# Reading a nanobody interface on a tRNA_anti-like protein

The surface this nanobody covers is made mostly of β-strands and nearby loops, where exposed leucines, isoleucine and methionine lie among acidic and polar side chains. It belongs to a tRNA_anti-like protein from an unclassified Flavihumibacter, and the sequence may represent a single domain. All the complexes here are computer models, so every binding outcome is a prediction rather than a measurement.

Target sequence: MAIAIGAGYILYEYRKLPADLTERKADFSMSAKKLAEEFHLNEALAEQNYTGKILEVSGPVKEINSEEYLMILGDSSYPVMISCALKPGGEKLILNEGTKANVVIRGVCTGYLLDVQLNNGVIINKN

Starting nanobody: QVQLVESGGGLVQPGRSLRLSCAASGYTLRYLSIAWYRQAPGKQRELVASINYRGITKYADSVKGRFTISRDNGKNTVYLQMNSLKPEDTAVYYCNVPIFDYWGQGTQVTVSS

A model of the two together, with the target as the first chain:
Amino acid sequence: MAIAIGAGYILYEYRKLPADLTERKADFSMSAKKLAEEFHLNEALAEQNYTGKILEVSGPVKEINSEEYLMILGDSSYPVMISCALKPGGEKLILNEGTKANVVIRGVCTGYLLDVQLNNGVIINKN
Amino acid sequence: QVQLVESGGGLVQPGRSLRLSCAASGYTLRYLSIAWYRQAPGKQRELVASINYRGITKYADSVKGRFTISRDNGKNTVYLQMNSLKPEDTAVYYCNVPIFDYWGQGTQVTVSS
Repeated sequence: MAIAIGAGYILYEYRKLPADLTERKADFSMSAKKLAEEFHLNEALAEQNYTGKILEVSGPVKEINSEEYLMILGDSSYPVMISCALKPGGEKLILNEGTKANVVIRGVCTGYLLDVQLNNGVIINKN
Repeated sequence: QVQLVESGGGLVQPGRSLRLSCAASGYTLRYLSIAWYRQAPGKQRELVASINYRGITKYADSVKGRFTISRDNGKNTVYLQMNSLKPEDTAVYYCNVPIFDYWGQGTQVTVSS
């Protein structure tokens, strides 16, 4: 059942994920640009490799919506952007200056729809 | 806490038009990618159209030139304008927000003479 499998599987994976990824080991670490390029180049392969995985992704912040806990990574050189749904509390560290900054986000890749989708994201202070 | 509600389905004759709506509550769609999927009896669910937060769109080959996805962020709603409907378009249509894997309950579209 495609709808039940899709909706049920994704919902099941979401509920299985730990509440706090700050203490979890990433399955993959890469630049946000490389991740975006891989999805742009071969969407099906990238989904096979990354969907459901914990990714640690670094790159520039293009936009933030703190009310919805959403962040967009990328800049004009990216073929596609990375949309990140953040766990509450993480985005406050970068809003203070009103300038866009490079960040490291650890999140679960939930797929791709014209932009790469990460969920349950936390900002990692490695720099 | 987040709901997606599809509406606008119905029974129509071939060649006619319908406009589907997907209204969201509990969050704003402004920064999200949204998709329409459909599932006909006995077939797998298939992507019909998608739109990202920048307004870039993508369509299944079977609907290109006939269907148009659009968004109205002020109404927190995404639309699917379906023109030149064919019996093959008969399906339940769902909207989806992939980043959260949220789905509506669907709206039936039936194209029959």

Residues are numbered sequentially along each chain, not by an antibody scheme. Each mutant is made from, and compared with, the best design so far, called the reference. Changes are always in the binder, and CDR1, CDR2 and CDR3 are its binding loops.

## 1. I99Y

Ile99 in CDR3 lies against the target's Ser83, Cys84, Ala85 and Gln117, and its backbone hydrogen-bonds to Asn119. What does tyrosine do here?

It is predicted to destabilize the complex greatly. No reliable pose emerges, so there are no new contacts to read, but the ring may be too large for this spot on the strands.

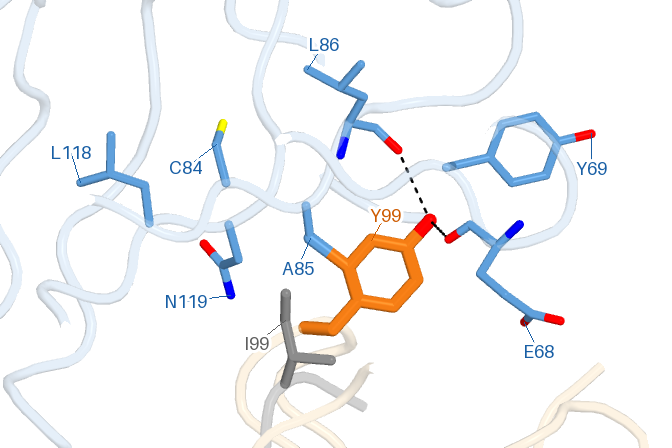
I99Y is shown near the target's Cys84, Ala85 and Asn119, with the old side chain gray, the new one orange and target residues blue. Only one of the repeated predictions is pictured each time, with dashes for its possible hydrogen bonds; the text goes by what most predictions agree on, which may be fewer bonds.

## 2. I56T

Ile56 in CDR2 only grazes the target's Leu114. How does a smaller, more polar threonine compare?

The mutant ranks about the same, and the reference stays. The pose shifts and Thr56 settles against Leu114, but this position seems to contribute little with either residue.

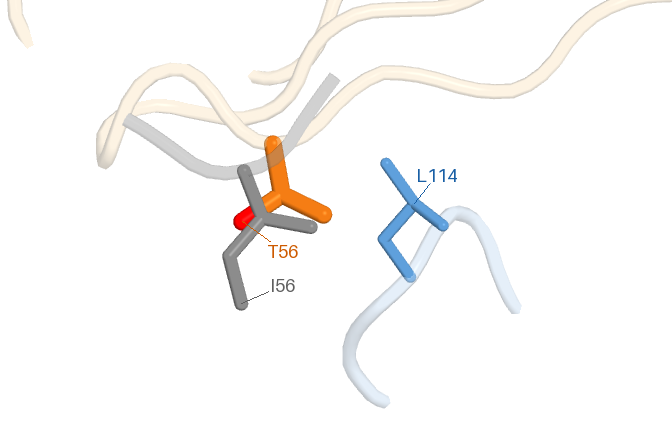
I56T is shown beside the target's Leu114.

## 3. Y31L

Tyr31 in CDR1 rests on the target's Glu63. What follows when leucine replaces the ring?

The change is computed to be highly favorable, and this mutant becomes the reference. In a shifted pose, Leu31 touches both Glu63 and the target's Leu70. The binder's Arg30 gains a salt bridge to Glu63, and its Arg54 meets the target's Met81. A branched hydrocarbon probably fits against Leu70 better than a flat ring, letting its neighbors settle too.

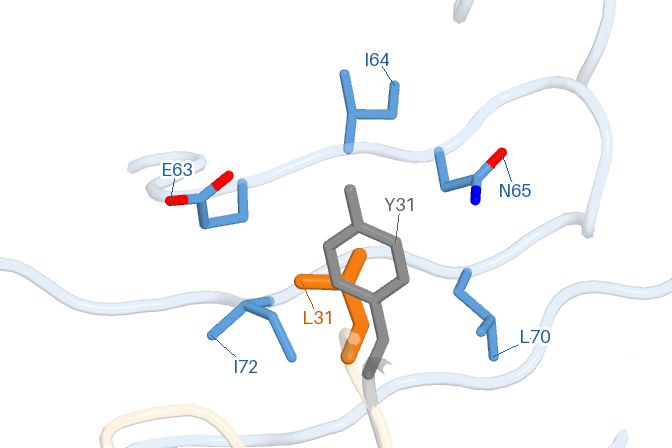
Y31L is shown with the target's Glu63, Asn65 and Leu70.

## 4. Y27K + I99G

Tyr27 in CDR1 leans on the target's Glu68, while Ile99 covers Ser83 to Ala85, Gln117 and Leu118. How do lysine and glycine fare in their places?

The mutant ranks far worse. Lys27 hydrogen-bonds to the Glu68 backbone, and Gly99 keeps only its backbone bond to Asn119. The pose moves, bringing some contacts with the target's Glu68 and Leu113, but the binder's Phe100 leaves Ala85. Lost CDR3 packing is a likely cost, though the two changes cannot be separated.

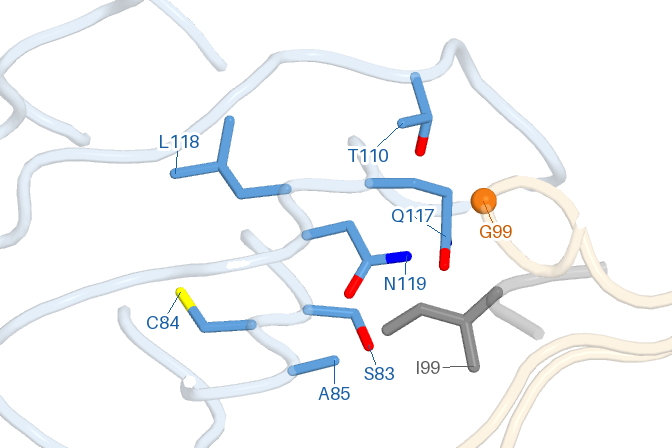
I99G is shown with the target's Ser83, Cys84, Ala85, Gln117 and Asn119.

## 5. T28S

Thr28 in CDR1 makes only light contact with the target's Glu68 in this reference. Does removing its methyl group matter?

The change is computed to be roughly neutral and is not kept. Ser28 brushes the target's Asn65 and Glu68, which suggests the methyl was doing little.

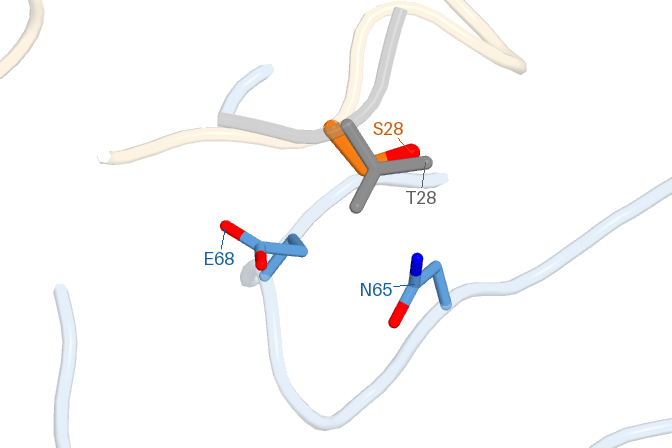
T28S is shown near the target's Asn65 and Glu68.

## 6. F100Y

Phe100 in CDR3 sits on the target's Ala85. What does an added hydroxyl do?

By the model, binding is about as likely as before, so phenylalanine stays. Tyr100 makes the same contact, and its hydroxyl apparently finds no useful partner.

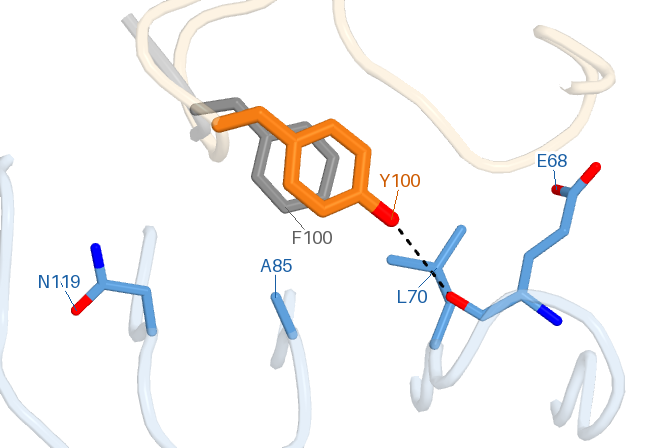
F100Y is shown with the target's Ala85 and Asn119.

## 7. P98V + D101N

In CDR3, Pro98 touches the target's Leu113 and Asp101 touches its Arg15. What happens with valine and asparagine?

The pair is predicted to stabilize the complex, and both changes enter the reference. Val98 keeps Leu113 and also reaches the target's Gln117, while Asn101 has no steady partner. Broader packing by valine is a plausible reason, but removing a negative charge near a rather acidic surface could also help.

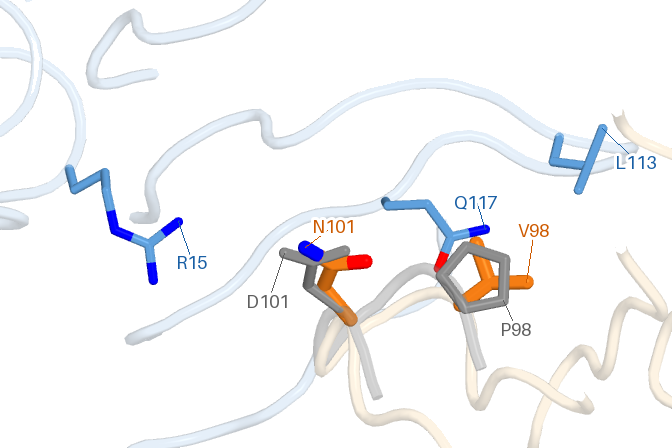
P98V + D101N is shown with the target's Arg15, Leu113 and Gln117.

## 8. S33D + N52H

Ser33 in CDR1 skims the target's Leu113, Asp115 and Gln117. Asn52 in CDR2 contacts Leu114 and hydrogen-bonds to Asp115. How are aspartate and histidine received?

This mutant is much less likely to bind, by the model. His52 preserves the asparagine's contacts, but Asp33 puts a negative charge beside Asp115. The pose shifts, and the binder loses its Arg54 salt bridge to Asp115 and its Tyr53 contact with Met81. Repulsion is the likeliest cause, although histidine may share the blame.

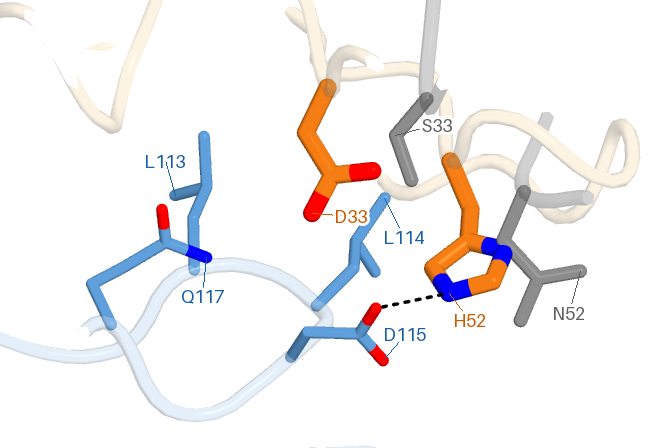
S33D + N52H is shown with the target's Leu113, Leu114 and Asp115.

## 9. K58G + I99Y

Lys58 in CDR2 now barely reaches the target's Glu43 and Leu114, while Ile99 holds its place on the strands and its bond to Asn119. What comes of glycine at 58 with tyrosine at 99?

The combination is computed to be strongly unfavorable. Gly58 just grazes Leu114, and Tyr99 retains only Ala85. In the altered pose, the binder's Leu47, Arg54 and Phe100 lose packing, though its Ser33 gains some. Since I99Y alone was very costly earlier, it probably explains much of this result.

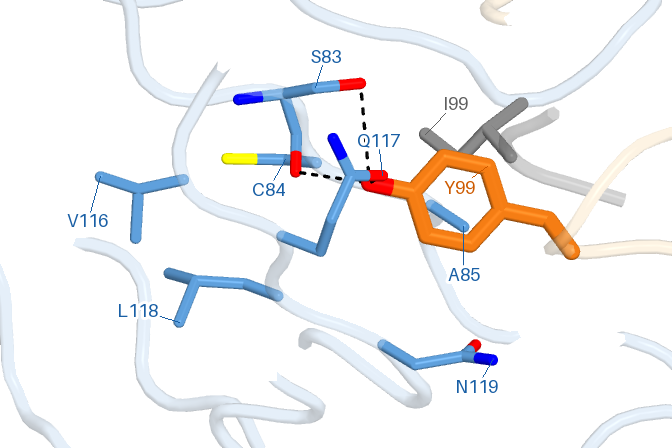
I99Y is shown with the target's Ser83, Ala85, Gln117 and Asn119.

## 10. L31Y

The binder's Leu31 contacts the target's Glu63 and Leu70. How does the original tyrosine do now that CDR3 differs?

It ranks far worse. Tyr31 touches Glu63 and Asn65 but misses Leu70, and added contact between the binder's Thr28 and Glu68 does not compensate. This supports the idea that reaching Leu70 matters.

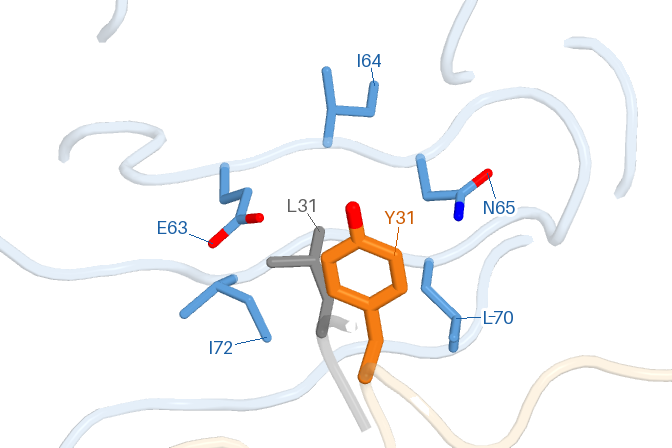
L31Y is shown with the target's Glu63, Asn65 and Leu70.

## 11. S50F

Ser50 in CDR2 lies against the target's Leu113. What does a large hydrophobic ring do there?

Phenylalanine is predicted to destabilize the complex. Phe50 touches Leu113 and Leu114, but the binder's Leu47 and Val98 lose Leu113 and its Asn52 loses packing on Leu114. The ring seems to crowd out neighbors that already covered this loop.

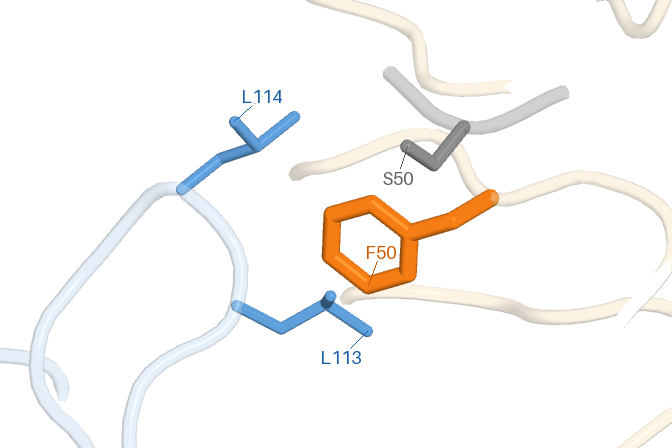
S50F is shown with the target's Leu113 and Leu114.

## 12. S33T

The binder's Ser33 lightly touches the target's Leu113, Asp115 and Gln117. What difference does an extra methyl group make?

The mutant is more likely to bind, by the model, and becomes the reference. Thr33 still makes only light contacts, now including Leu114, and the binder's Tyr53 gains packing on Glu63. These differences do not clearly explain the gain, though threonine may fill the space a little better.

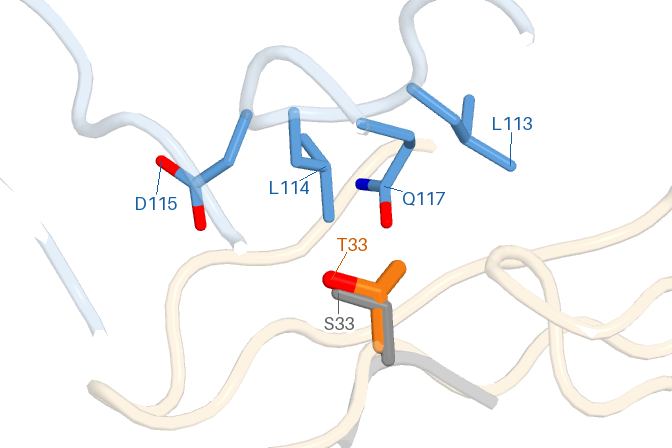
S33T is shown with the target's Leu113, Leu114, Asp115 and Gln117.

## 13. L31K

The binder's Leu31 now nestles among the target's Glu63, Ile64, Asn65 and Leu70. How does lysine fare so close to a glutamate?

The change is computed to be very unfavorable. Lys31 forms a salt bridge with Glu63 and touches Asn65, but the pose shifts and the binder's Arg30 loses its own bridge to Glu63. In effect, one ion pair seems to replace another while packing on Ile64 and Leu70 is given up.

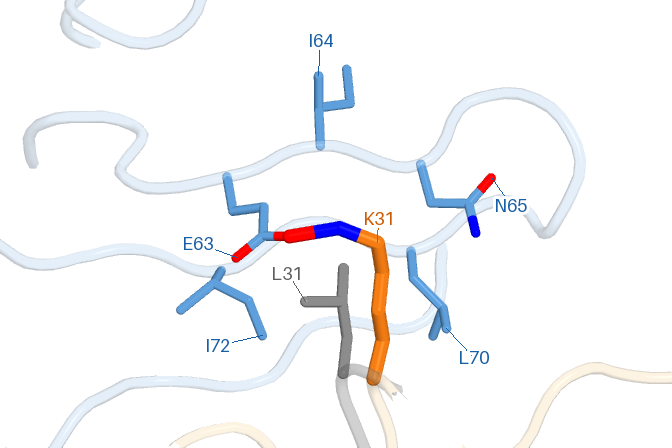
L31K is shown with the target's Glu63, Ile64, Asn65 and Leu70.

## 14. L31F

With Leu31 in that same nest, what happens if the binder carries phenylalanine, which is hydrophobic but aromatic?

The mutant ranks worse. Phe31 keeps Glu63 and Asn65 but not Ile64 or Leu70, and the binder's Arg30 and Tyr53 both lose Glu63. Shape appears to matter here as well as hydrophobicity.

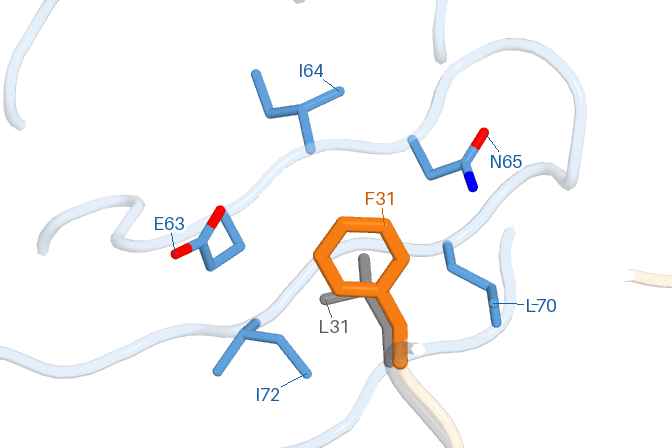
L31F is shown with the target's Glu63, Ile64, Asn65 and Leu70.

## 15. R30H + N52L

The binder's Arg30 pairs with the target's Glu63, and its Asn52 contacts Leu114 and hydrogen-bonds to Asp115. What follows from histidine and leucine?

Together they are predicted to destabilize the complex severely. His30 merely brushes Asn65, and Leu52 keeps the packing without the hydrogen bond. The binder's Arg54 bridge to Asp115 also disappears, along with some Leu31 and Tyr53 packing. Both acidic residues lose partners, which probably explains the drop, but each change's share is unknown.

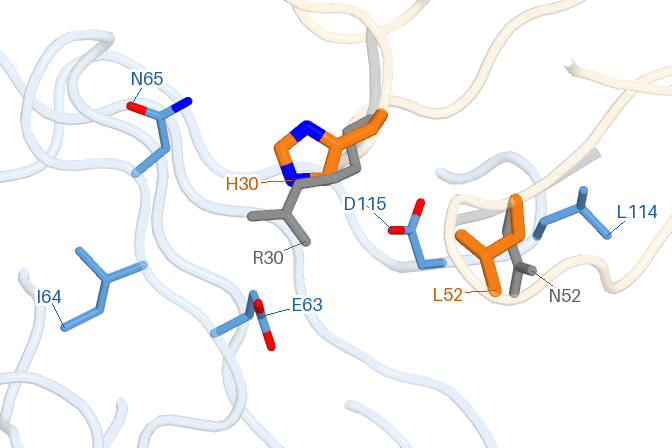
R30H + N52L is shown with the target's Glu63, Asn65, Leu114 and Asp115.

## 16. T28H + Y53R

The binder's Thr28 now hydrogen-bonds to the target's Glu68, and Tyr53 in CDR2 spans Glu63, Ile72 and Met81. How do histidine and arginine compare?

By the model, this mutant is less likely to bind. His28 keeps the Glu68 bonds. Arg53 bridges to Glu63 and touches Ile72 but leaves Met81, while the binder's Arg54 loses both Met81 and Asp115. Its Thr33 gains a hydrogen bond to Asp115. Uncovering Met81 may outweigh the new polar contacts, although neither change is tested alone.

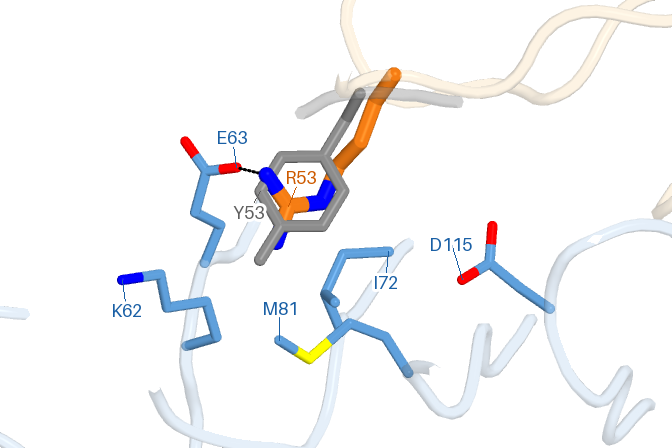
Y53R is shown with the target's Glu63, Ile72 and Met81.

## 17. L31F + V98I

The binder's Leu31 sits among the target's Glu63, Ile64, Asn65 and Leu70, and its Val98 touches Leu113 and Gln117. What happens when both grow larger?

The mutant ranks far worse, a bigger drop than with L31F alone. Phe31 repeats its earlier losses, while Ile98 touches the same residues as valine. Isoleucine therefore seems to add a penalty, which the contacts do not explain.

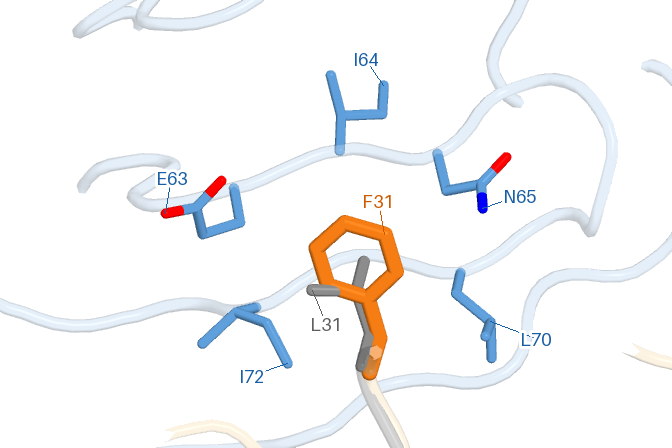
L31F is shown with the target's Glu63, Ile64, Asn65 and Leu70.

## 18. S50R

The binder's Ser50 rests on the target's Leu113. What does a long, positively charged arginine do in its place?

It is computed to be highly unfavorable, and the model finds no dependable pose. As with phenylalanine, bulk is a likely problem, perhaps compounded by putting a charge against leucine.

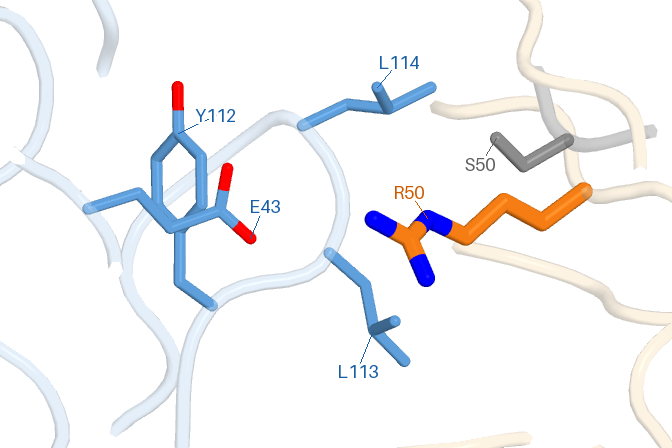
S50R is shown with the target's Glu43, Leu113 and Leu114.

## 19. L31T

The binder's Leu31 contacts the target's Glu63, Ile64, Asn65 and Leu70. How does a shorter branched residue, threonine, perform?

It is predicted to destabilize the complex. Thr31 touches only Glu63 and Asn65, and the binder's Tyr53 loses Glu63, although its Ile99 picks up Leu70. Threonine is probably too short and polar to replace leucine's packing.

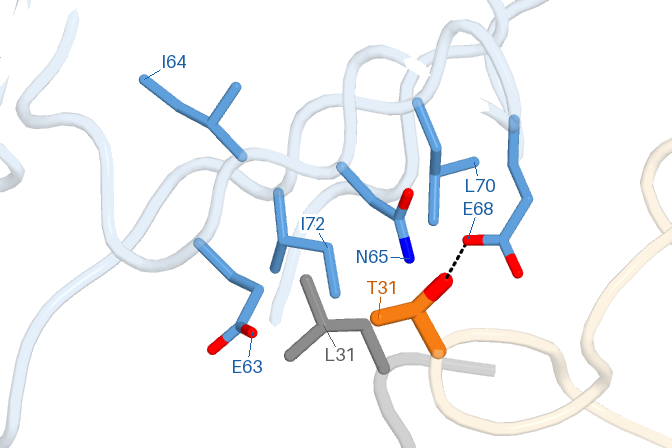
L31T is shown with the target's Glu63, Ile64, Asn65 and Leu70.

## The final design

The best design is mutant 12, which carries Y31L + S33T + P98V + D101N. It ranks far better than the starting nanobody, and its interface is predicted with confidence.

Final sequence: QVQLVESGGGLVQPGRSLRLSCAASGYTLRLLTIAWYRQAPGKQRELVASINYRGITKYADSVKGRFTISRDNGKNTVYLQMNSLKPEDTAVYYCNVVIFNYWGQGTQVTVSS

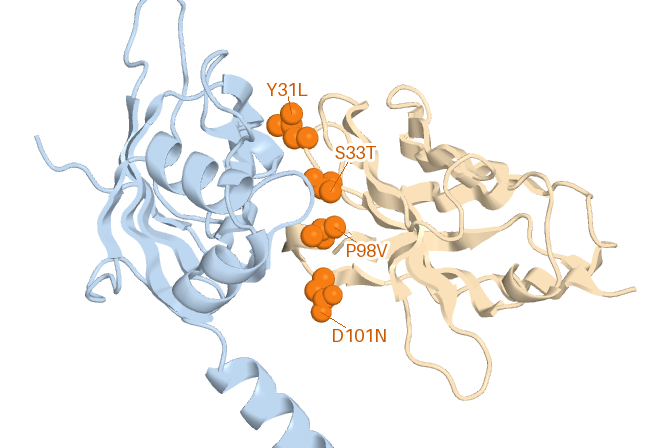
The whole final complex is shown with the target pale blue, the binder pale orange and side chains that differ from the start as orange spheres.

## What this target wants from a binder

The predictions favor aliphatic side chains of the right size on the target's strands. Leucine at binder position 31 reaches the target's Leu70, which tyrosine, phenylalanine, lysine and threonine all miss. Isoleucine at 99 covers Ser83 to Ala85 and Gln117, and mutants with tyrosine or glycine there rank far worse.

Around the target's Leu113 to Asp115 loop, the model prefers compact binder residues: threonine at 33, serine at 50 and valine at 98, the last introduced together with Asn101. Bulk at 50 is best avoided, as probably are isoleucine at 98 and a negative charge at 33.

The target's acidic residues appear to need their partners kept, with the binder's Arg30 on Glu63 and its Asn52 and Arg54 on Asp115. The binder's Tyr53 covers Ile72 and Met81. Support for these roles comes largely from paired changes and is less certain. Binder positions 28, 56 and 100 tolerate the modest substitutions tried. New salt bridges that come at the expense of hydrophobic packing are not predicted to pay off.